Target, a WXG100 family type VII secretion target from Pseudomonadota: MDERRSAEIIAFPQRVPVLSEDPRTRLQQALAALDTALAAQRTAVATWRGAIGALQDSMQGLGGSLRGYQKQLGALDSRVGTLNSAAKRLEAWAGNAAGDTLPRG
Starting minibinder, and the first parent sequence (the best design so far): MSLKEELEELEENLEKFIELAEKILENWKKIEKEYKKVVKEHKEAEGVIDEERVKYAEKLLKENKKEQEEGIKQFKKLLKIVKKLKKL

Backbone model:
């Protein structure tokens, strides 16, 4: 059967099936398969742990930028308050300049 | 770095994080399957198994899988929010 691997290197799927019929051999094969799956999981977790750091850095960067904008908005709000106070004083002076000498207010 | 650039970076890192979390979940499902095979072969080889330890292990495997699935859902919801913010 030339459709087998061309690297018959090592060809021969020989008596493995016979060995896997022994109950203790099958148990050892199942334990090895579980160990392989656990090893793959440890590798995947290690890679994933690196991605946690990048994600945390991105969130911290965004948080810093948002705090910066919040600070600037607070400063603008304070300036609006100052302008509103100045407008109120101008209104009062205009009322007095219109010749009405008494009102306070 | 501009706010838009920070959102793009967060989106990319969140997508990679979720992709890797899904791989971890896939591997966990494989572990669950291989553990069941170990239980079966242990019973056939030894004639007996500690059924209480098996039930406990199967419970932990199932509960951990459920927690991973729920965690992935939550991070996917966050990714949707980030994508919406990028469009503002």
């Amino acid at each position: 059967m030339d459709e087998r691997r061309s690297a018959e290197i090592i060809a021969f799927p020989q008596r493995v099936p016979v060995l896997s019929e022994d109950p203790r051999t099958r148990l050892q094969q199942a334990l090895a398969a579980l160990d392989t799956a656990l090893a793959a999981q440890r590798t995947a977790v290690a890679t994933w742990r690196g991605a946690i750091g990048a994600l945390q850095d991105s969130m911290q960067g965004l948080g810093g930028s948002l705090r910066g904008y919040q600070k600037q908005l607070g400063a603008l709000d304070s300036r609006v308050g100052t302008l509103n106070s100045a407008a109120k004083r101008l209104e009062a002076w205009a009322g007095n300049a219109a010749g009405d000498t008494l009102p306070r207010g | 770095m501009s706010l838009k650039e920070e959102l793009e970076e967060l989106e990319e890192n969140l997508e990679k994080f979720i992709e890797l979390a899904e791989k971890i979940l896939e591997n966990w499902k494989k572990i669950e399957k291989e553990y069941k095979k170990v239980v079966k072969e242990h019973k056939e080889a030894e004639g007996v198994i500690d059924e209480e330890r098996v039930k406990y292990a199967e419970k932990l495997l199932k509960e951990n899988k459920k927690e991973q699935e729920e965690g992935i859902k939550q991070f996917k919801k966050l990714l949707k929010i980030v994508k919406k913010l990028k469009k503002l």
Every structure and binding outcome below was computed from predicted complexes; none has been measured.

Step 1: swap in I31V + E46M, and the binder ended up a much weaker binder by prediction. The parent sequence stayed as it was. Both positions are in the binder's helix 1. I31 had packed against the target's A37, L38 and Q41, while E46 had formed a salt bridge with the target's R24. The variant gave no reliable pose, so its new contacts could not be read. Valine is smaller than isoleucine and methionine has no charge, so both edits may have cost something, but the pair could not be split.

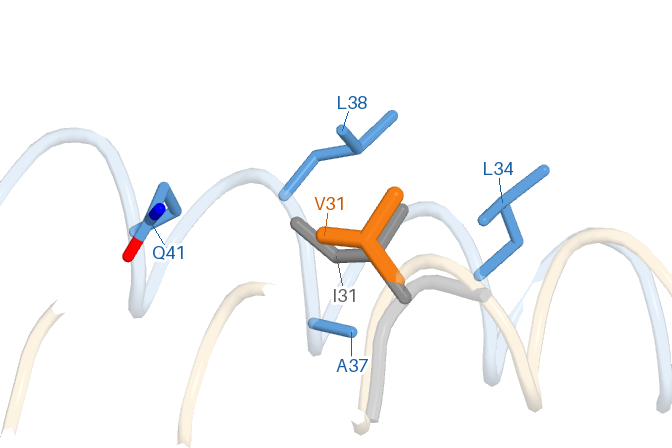
Close-up of I31V laid onto the earlier design's pose, with the old side chain in gray, the new one in orange and the target's L34, A37, L38 and Q41 in blue. Throughout, dashed lines are the polar contacts of just the one model drawn; the text counts only contacts that most of the models share.

Step 2: the N13S + Y35L variant was a drop, predicted to bind the target worse. It was not carried forward. N13, in helix 1, had hydrogen-bonded to the backbone of the target's A54 and to S58, and had packed on A54 and L55. S13 kept S58 and L55 but lost A54. Binder residue 35 made only marginal contact with the target's L34, as tyrosine or as leucine. The shorter serine probably reached less of the target, though Y35L could have contributed.

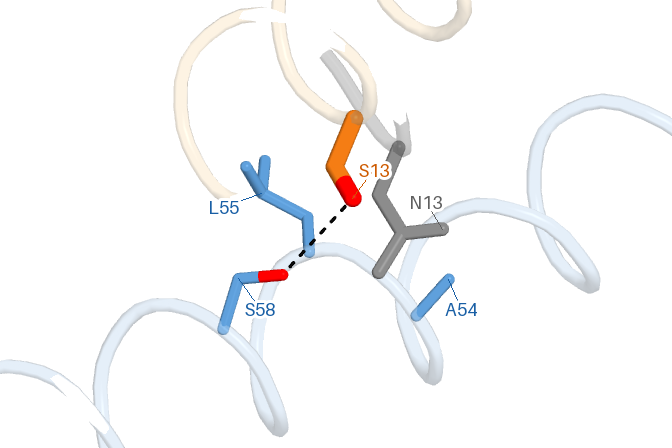
Close-up of N13S, with the target's A54, L55 and S58 drawn.

Step 3: as for E46P, the binder ended up binding worse in the prediction, and the parent sequence was unchanged. E46 sits late in helix 1, where its salt bridge with the target's R24 gave way to marginal contact from P46. The pose shifted: the binder's W28 gained the target's Q41 and V48 gained L27, but E41 lost A30. Proline fits poorly inside a helix, which may have mattered more than the missing charge.

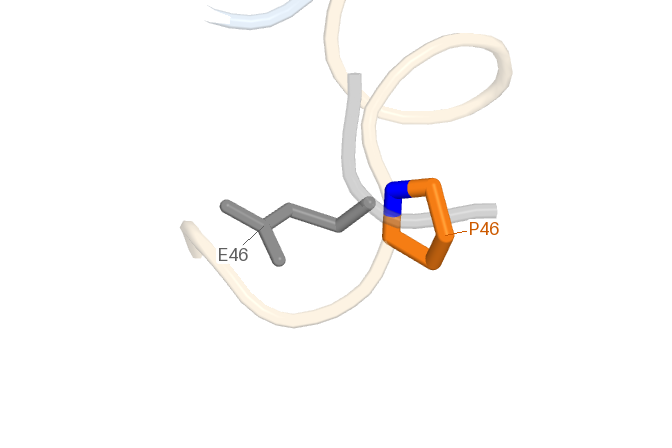
Close-up of E46P, the old binder laid onto the new pose; no target residue lies close enough to be drawn.

Step 4: versus the parent sequence, the E44A variant was probably an equally good binder. With no gain, it was not kept. E44, in helix 1, had made a salt bridge with the target's R26; A44 came only marginally near P23 and R26. The binder's E41 also paired with R26, so one acid there was perhaps enough.

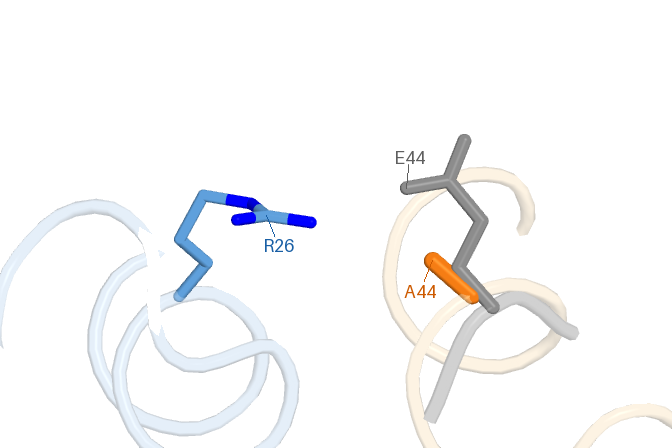
Close-up of E44A, with the target's R26 drawn.

Step 5: predicted affinity after A21P stood below that of the parent sequence, so the edit was dropped. A21, in helix 1, had hardly met the target's W48. P21 did pack on that tryptophan, but the whole pose was different. The added contact evidently did not pay, and the likely reason is again proline's poor fit within a helix.

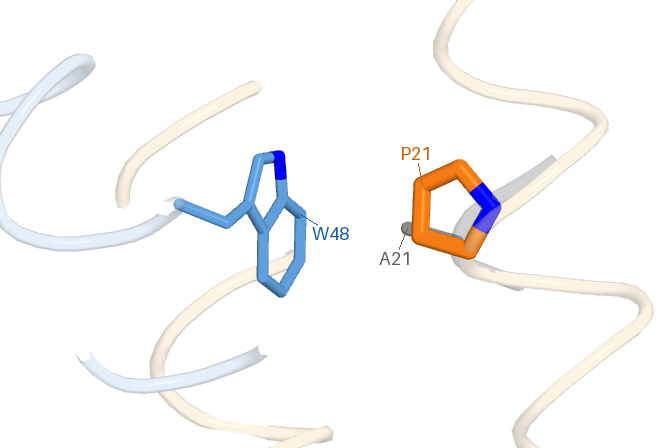
Close-up of A21P, the old binder laid onto the new pose, with the target's W48 drawn.

Step 6: upon F17A, the complex with the target was predicted to form as readily as before. The parent sequence kept its phenylalanine. F17, in helix 1, had packed on the target's W48, I52 and L55. A17 gave up that packing, leaving a hydrogen bond from its backbone to W48. Elsewhere, the binder's L10 gained M59, W28 gained Q41 and F75 gained W48. Those gains may have offset the lost aromatic ring.

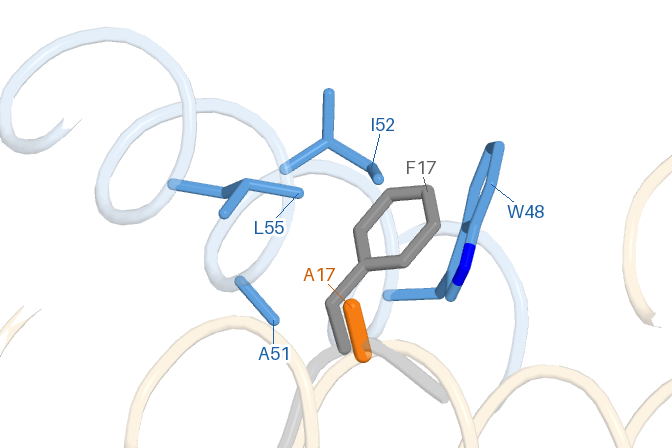
Close-up of F17A, with the target's W48, A51, I52 and L55 drawn.

Step 7: swap in F75M, and the binder was predicted to end up much weaker. The edit was not carried forward. F75 belongs to helix 2 and had only grazed the target's L55. M75 came without a dependable pose, so there was no new contact to compare. Such a slight contact does not explain so large a loss; the aromatic ring may have supported the binder's own fold, but that is a guess.

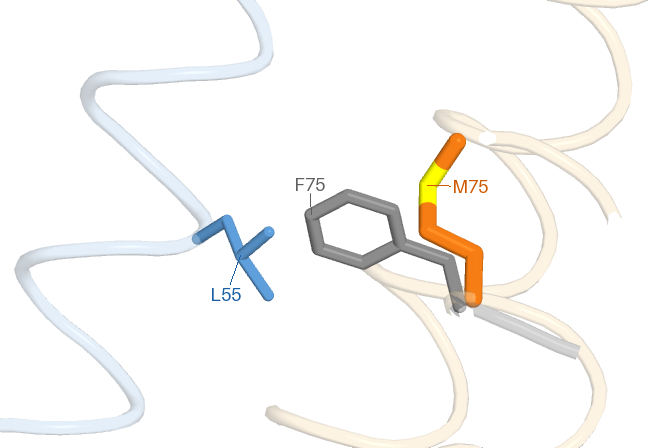
Close-up of F75M laid onto the earlier design's pose, with the target's L55 drawn.

Step 8: the I31V + E34D variant was a drop, expected to bind the target worse, and the parent sequence stood. Both residues are in helix 1. I31 had packed on the target's A37, L38 and Q41, whereas V31 only brushed L34. E34 had packed on A33 and L34, whereas D34 formed a salt bridge with R15 in a different pose. The new charge pair probably did not make up for the lost nonpolar contact, though the edits were not tested apart.

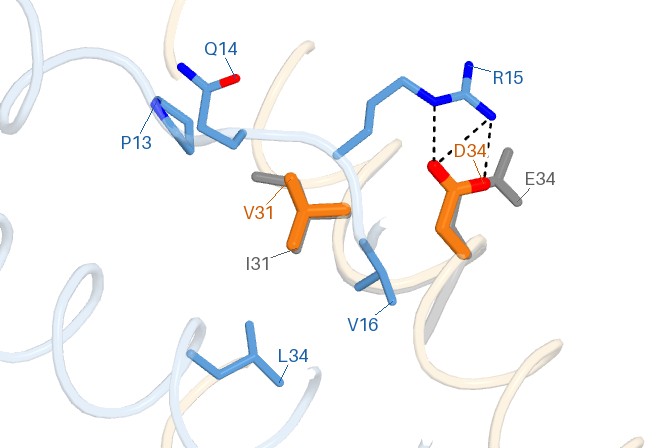
Close-up of I31V + E34D, the old binder laid onto the new pose, with the target's P13, Q14, R15, V16 and L34 drawn.

Step 9: as for E34L, the binder ended up binding better by prediction. This edit was kept, and the parent sequence now carried L34. Before and after, the helix 1 side chain packed on the target's A33 and L34. The binder's A21 gained W48 and W28 gained Q41, while E41 lost A30 and E46 lost its salt bridge with R24. Leucine probably suits these nonpolar neighbors better than a charged glutamate does.

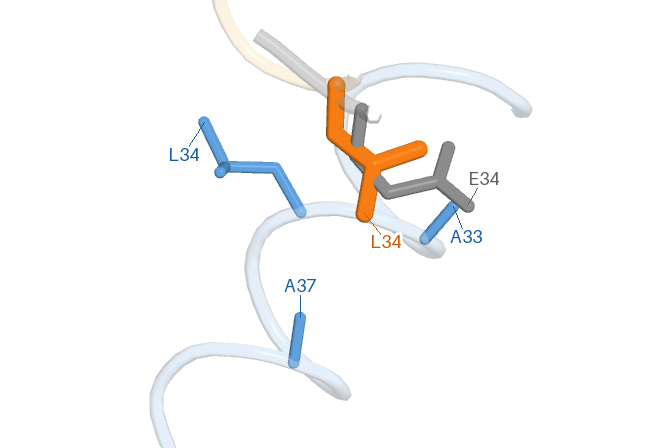
Close-up of E34L, with the target's A33, L34 and A37 drawn.

Step 10: versus the parent sequence, the L20Y + E44L variant was probably an equally good binder, and neither edit was kept. L20, in helix 1, had packed on the target's T47 and W48; Y20 held both and added A51. Further along the helix, E44 lost its salt bridge with R26, and L44 was left with a marginal touch on P23. Tyrosine is large and aromatic, so it could plausibly stand in for leucine beside W48.

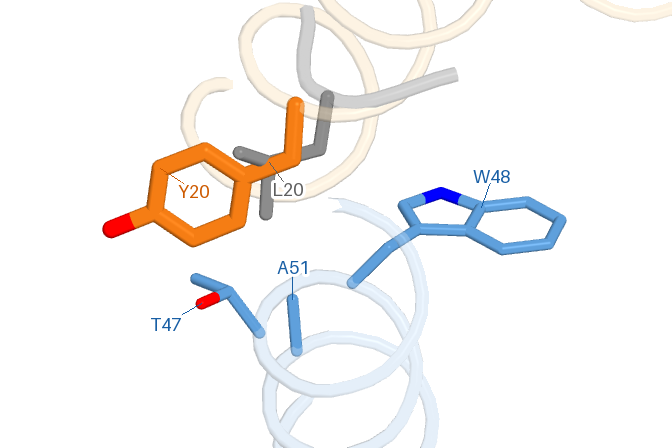
Close-up of L20Y, with the target's T47, W48 and A51 drawn.

Step 11: predicted affinity after E41Q stood level with that of the parent sequence, which was left alone. E41, in helix 1, had packed on the target's R26 and L27 and formed a salt bridge with R26. Q41 kept the packing and replaced the salt bridge with a hydrogen bond, while the pose shifted. A polar side chain seems to have served here even without its charge.

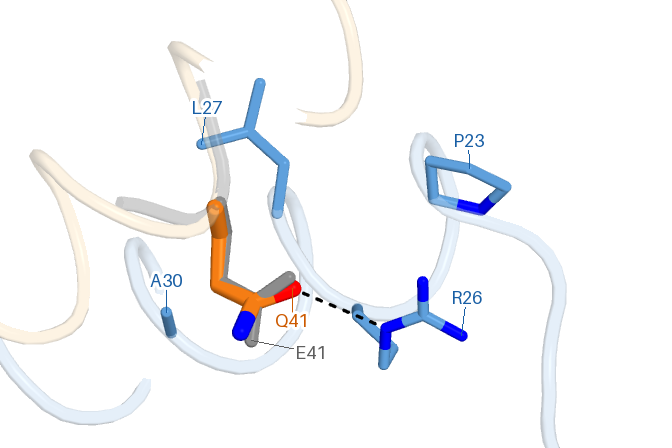
Close-up of E41Q, with the target's P23, R26, L27 and A30 drawn.

Step 12: upon E6Q, the complex was predicted to form as readily as before, and the edit was not carried forward. E6 lies near the start of helix 1 and had packed on the target's G61 and L62. Q6 still packed on L62, and hydrogen-bonded to the backbone of G61 and to S65. Glutamine is about the same size as glutamate and also polar, which may be why little changed.

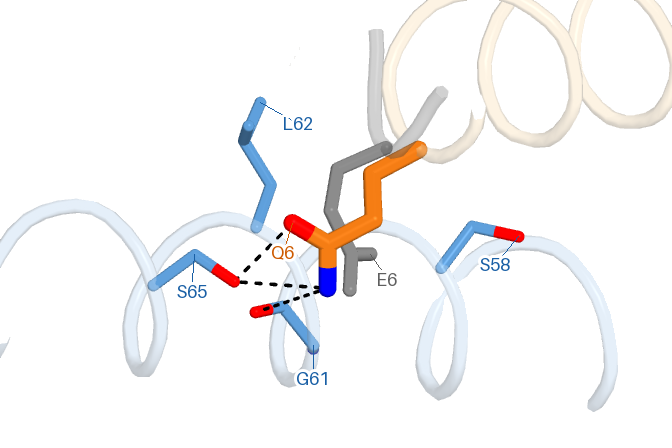
Close-up of E6Q, with the target's S58, G61, L62 and S65 drawn.

Step 13: swap in L14Y + E41P, and the binder was predicted to end up far weaker. The parent sequence stayed. In helix 1, L14 had packed on the target's L55; Y14 kept L55 and added L76. E41 had held R26 by packing and a salt bridge, but P41 retained only L27. With the pose shifted, the binder's F17 met L83, and W28 met L90 and W93. Proline probably disturbed the helix, though the share due to tyrosine is unknown.

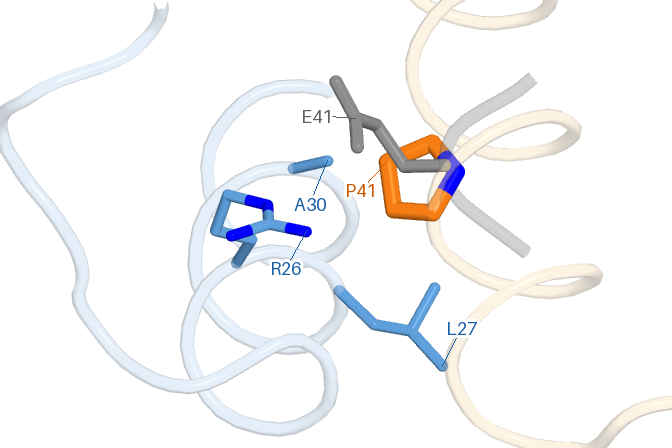
Close-up of E41P, the old binder laid onto the new pose, with the target's R26, L27 and A30 drawn.

Step 14: the L34W + A45W variant was a drop, predicted to bind the target much worse, and was set aside. Both positions are in helix 1. L34 had packed on the target's A33 and L34; W34 packed on A30 instead. A45 had touched P23, and W45 spread over P23, R24 and L27. The pose was different. Two bulky rings may have been too large for the original fit, but which one did more harm is unresolved.

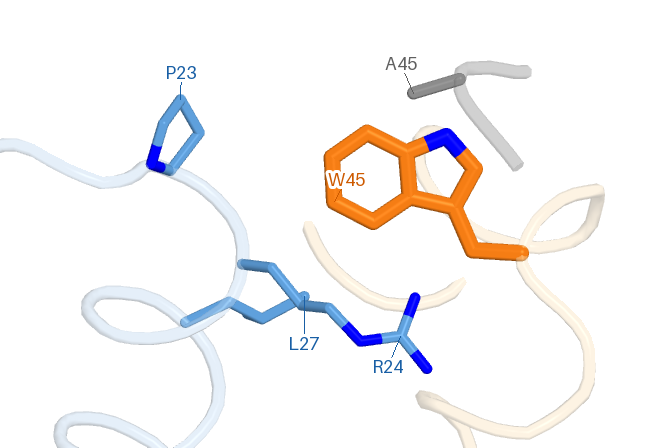
Close-up of A45W, the old binder laid onto the new pose, with the target's P23, R24 and L27 drawn.

Step 15: as for S2E, the binder ended up binding about as well as before, by prediction, and the parent sequence was unchanged. Residue 2 sits in the loop ahead of helix 1 and had no steady contact with the target as serine or as glutamate. The salt bridge between the binder's E46 and the target's R24 reappeared, without a predicted benefit. An edit so far from steady contact would be expected to matter little.

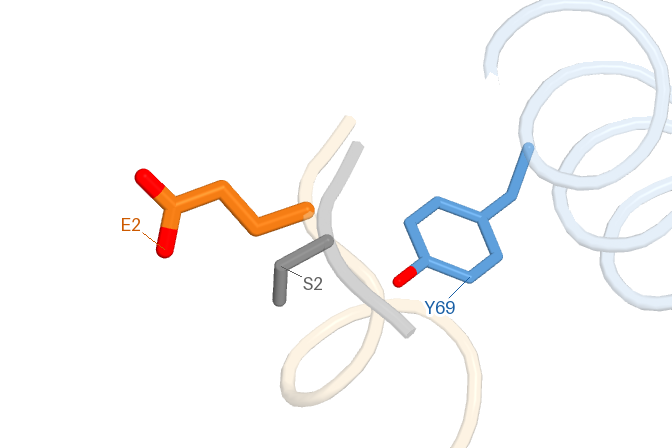
Close-up of S2E, with the target's Y69 drawn.

Step 16: versus the parent sequence, the L34E + V38I variant was probably much the weaker binder, and it was not kept. In helix 1, L34 had packed on the target's A33 and L34, but E34 kept only L34. I38 held the same A30, L31 and L34 that V38 had. The pose shifted, and the binder's W28 lost Q41. Returning a charge to a nonpolar patch probably hurt, although V38I was not tested alone.

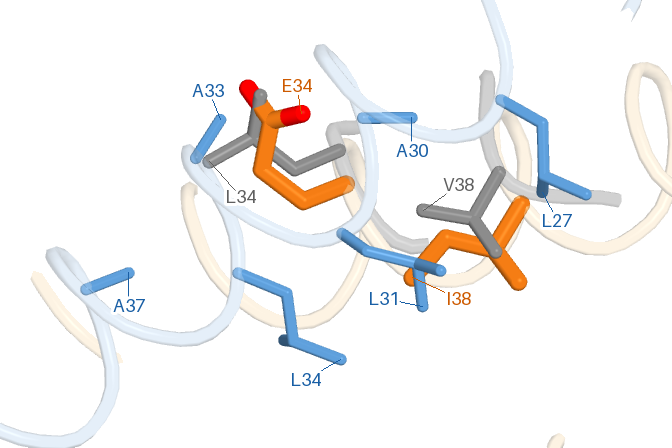
Close-up of L34E + V38I, with the target's L27, A30, L31, A33, L34 and A37 drawn.

Step 17: predicted affinity after F17A + A57G stood above that of the parent sequence, and both edits were kept. F17, in helix 1, had packed on the target's W48, I52 and L55 and hydrogen-bonded to W48 through its backbone. A17 kept only the hydrogen bond. Residue 57, in helix 2, had no steady target contact as alanine or as glycine. The pose shifted, but the contacts do not explain the gain. F17A had been neutral in the starting sequence, without L34 or G57, so the credit cannot be assigned.

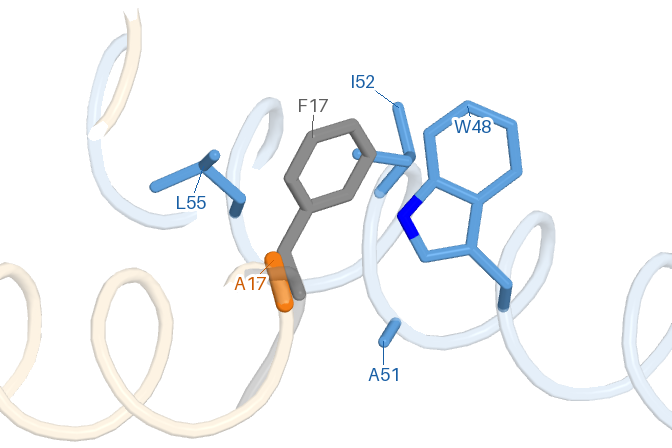
Close-up of F17A, with the target's W48, A51, I52 and L55 drawn.

The best design overall was therefore the starting sequence with E34L + F17A + A57G, predicted to bind far better than the start: MSLKEELEELEENLEKAIELAEKILENWKKIEKLYKKVVKEHKEAEGVIDEERVKYGEKLLKENKKEQEEGIKQFKKLLKIVKKLKKL

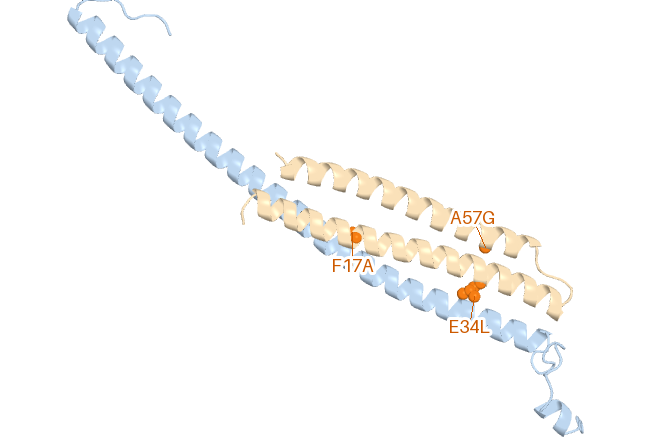
The whole final complex, with the target in pale blue, the binder in pale orange and the side chains that differ from the start as orange spheres.

What the predictions favor for this target is a long binder helix with a nonpolar face. In the final model, L7, L10, L14, L20, I24, I31, L34 and V38 line the target from L62 back to A30. Most were never tested alone, so their importance rests largely on contacts. Position 34 has the clearest lesson: leucine improved on glutamate by itself, while the designs with aspartate, tryptophan or a restored glutamate there all fared worse, each alongside a second edit. Isoleucine looks preferable to valine at 31, again only from paired edits.

Polar side chains have their place at the edges of that face. N13 suits A54 and S58, though its serine variant came with Y35L. Glutamate or glutamine serves at 6, and either also serves at 41 beside R26. The salt bridge from E44 to R26 appears dispensable, as does the one from E46 to R24, which the final model lacks.

Size needs restraint: alanine is enough at 17, and tryptophan at 45 is a risk, though it was tried only alongside L34W. F75 is best left alone, for reasons the contacts do not show. Above all, the predictions advise against proline within helix 1: it lowered predicted binding by itself at 21 and 46, and accompanied a large loss at 41.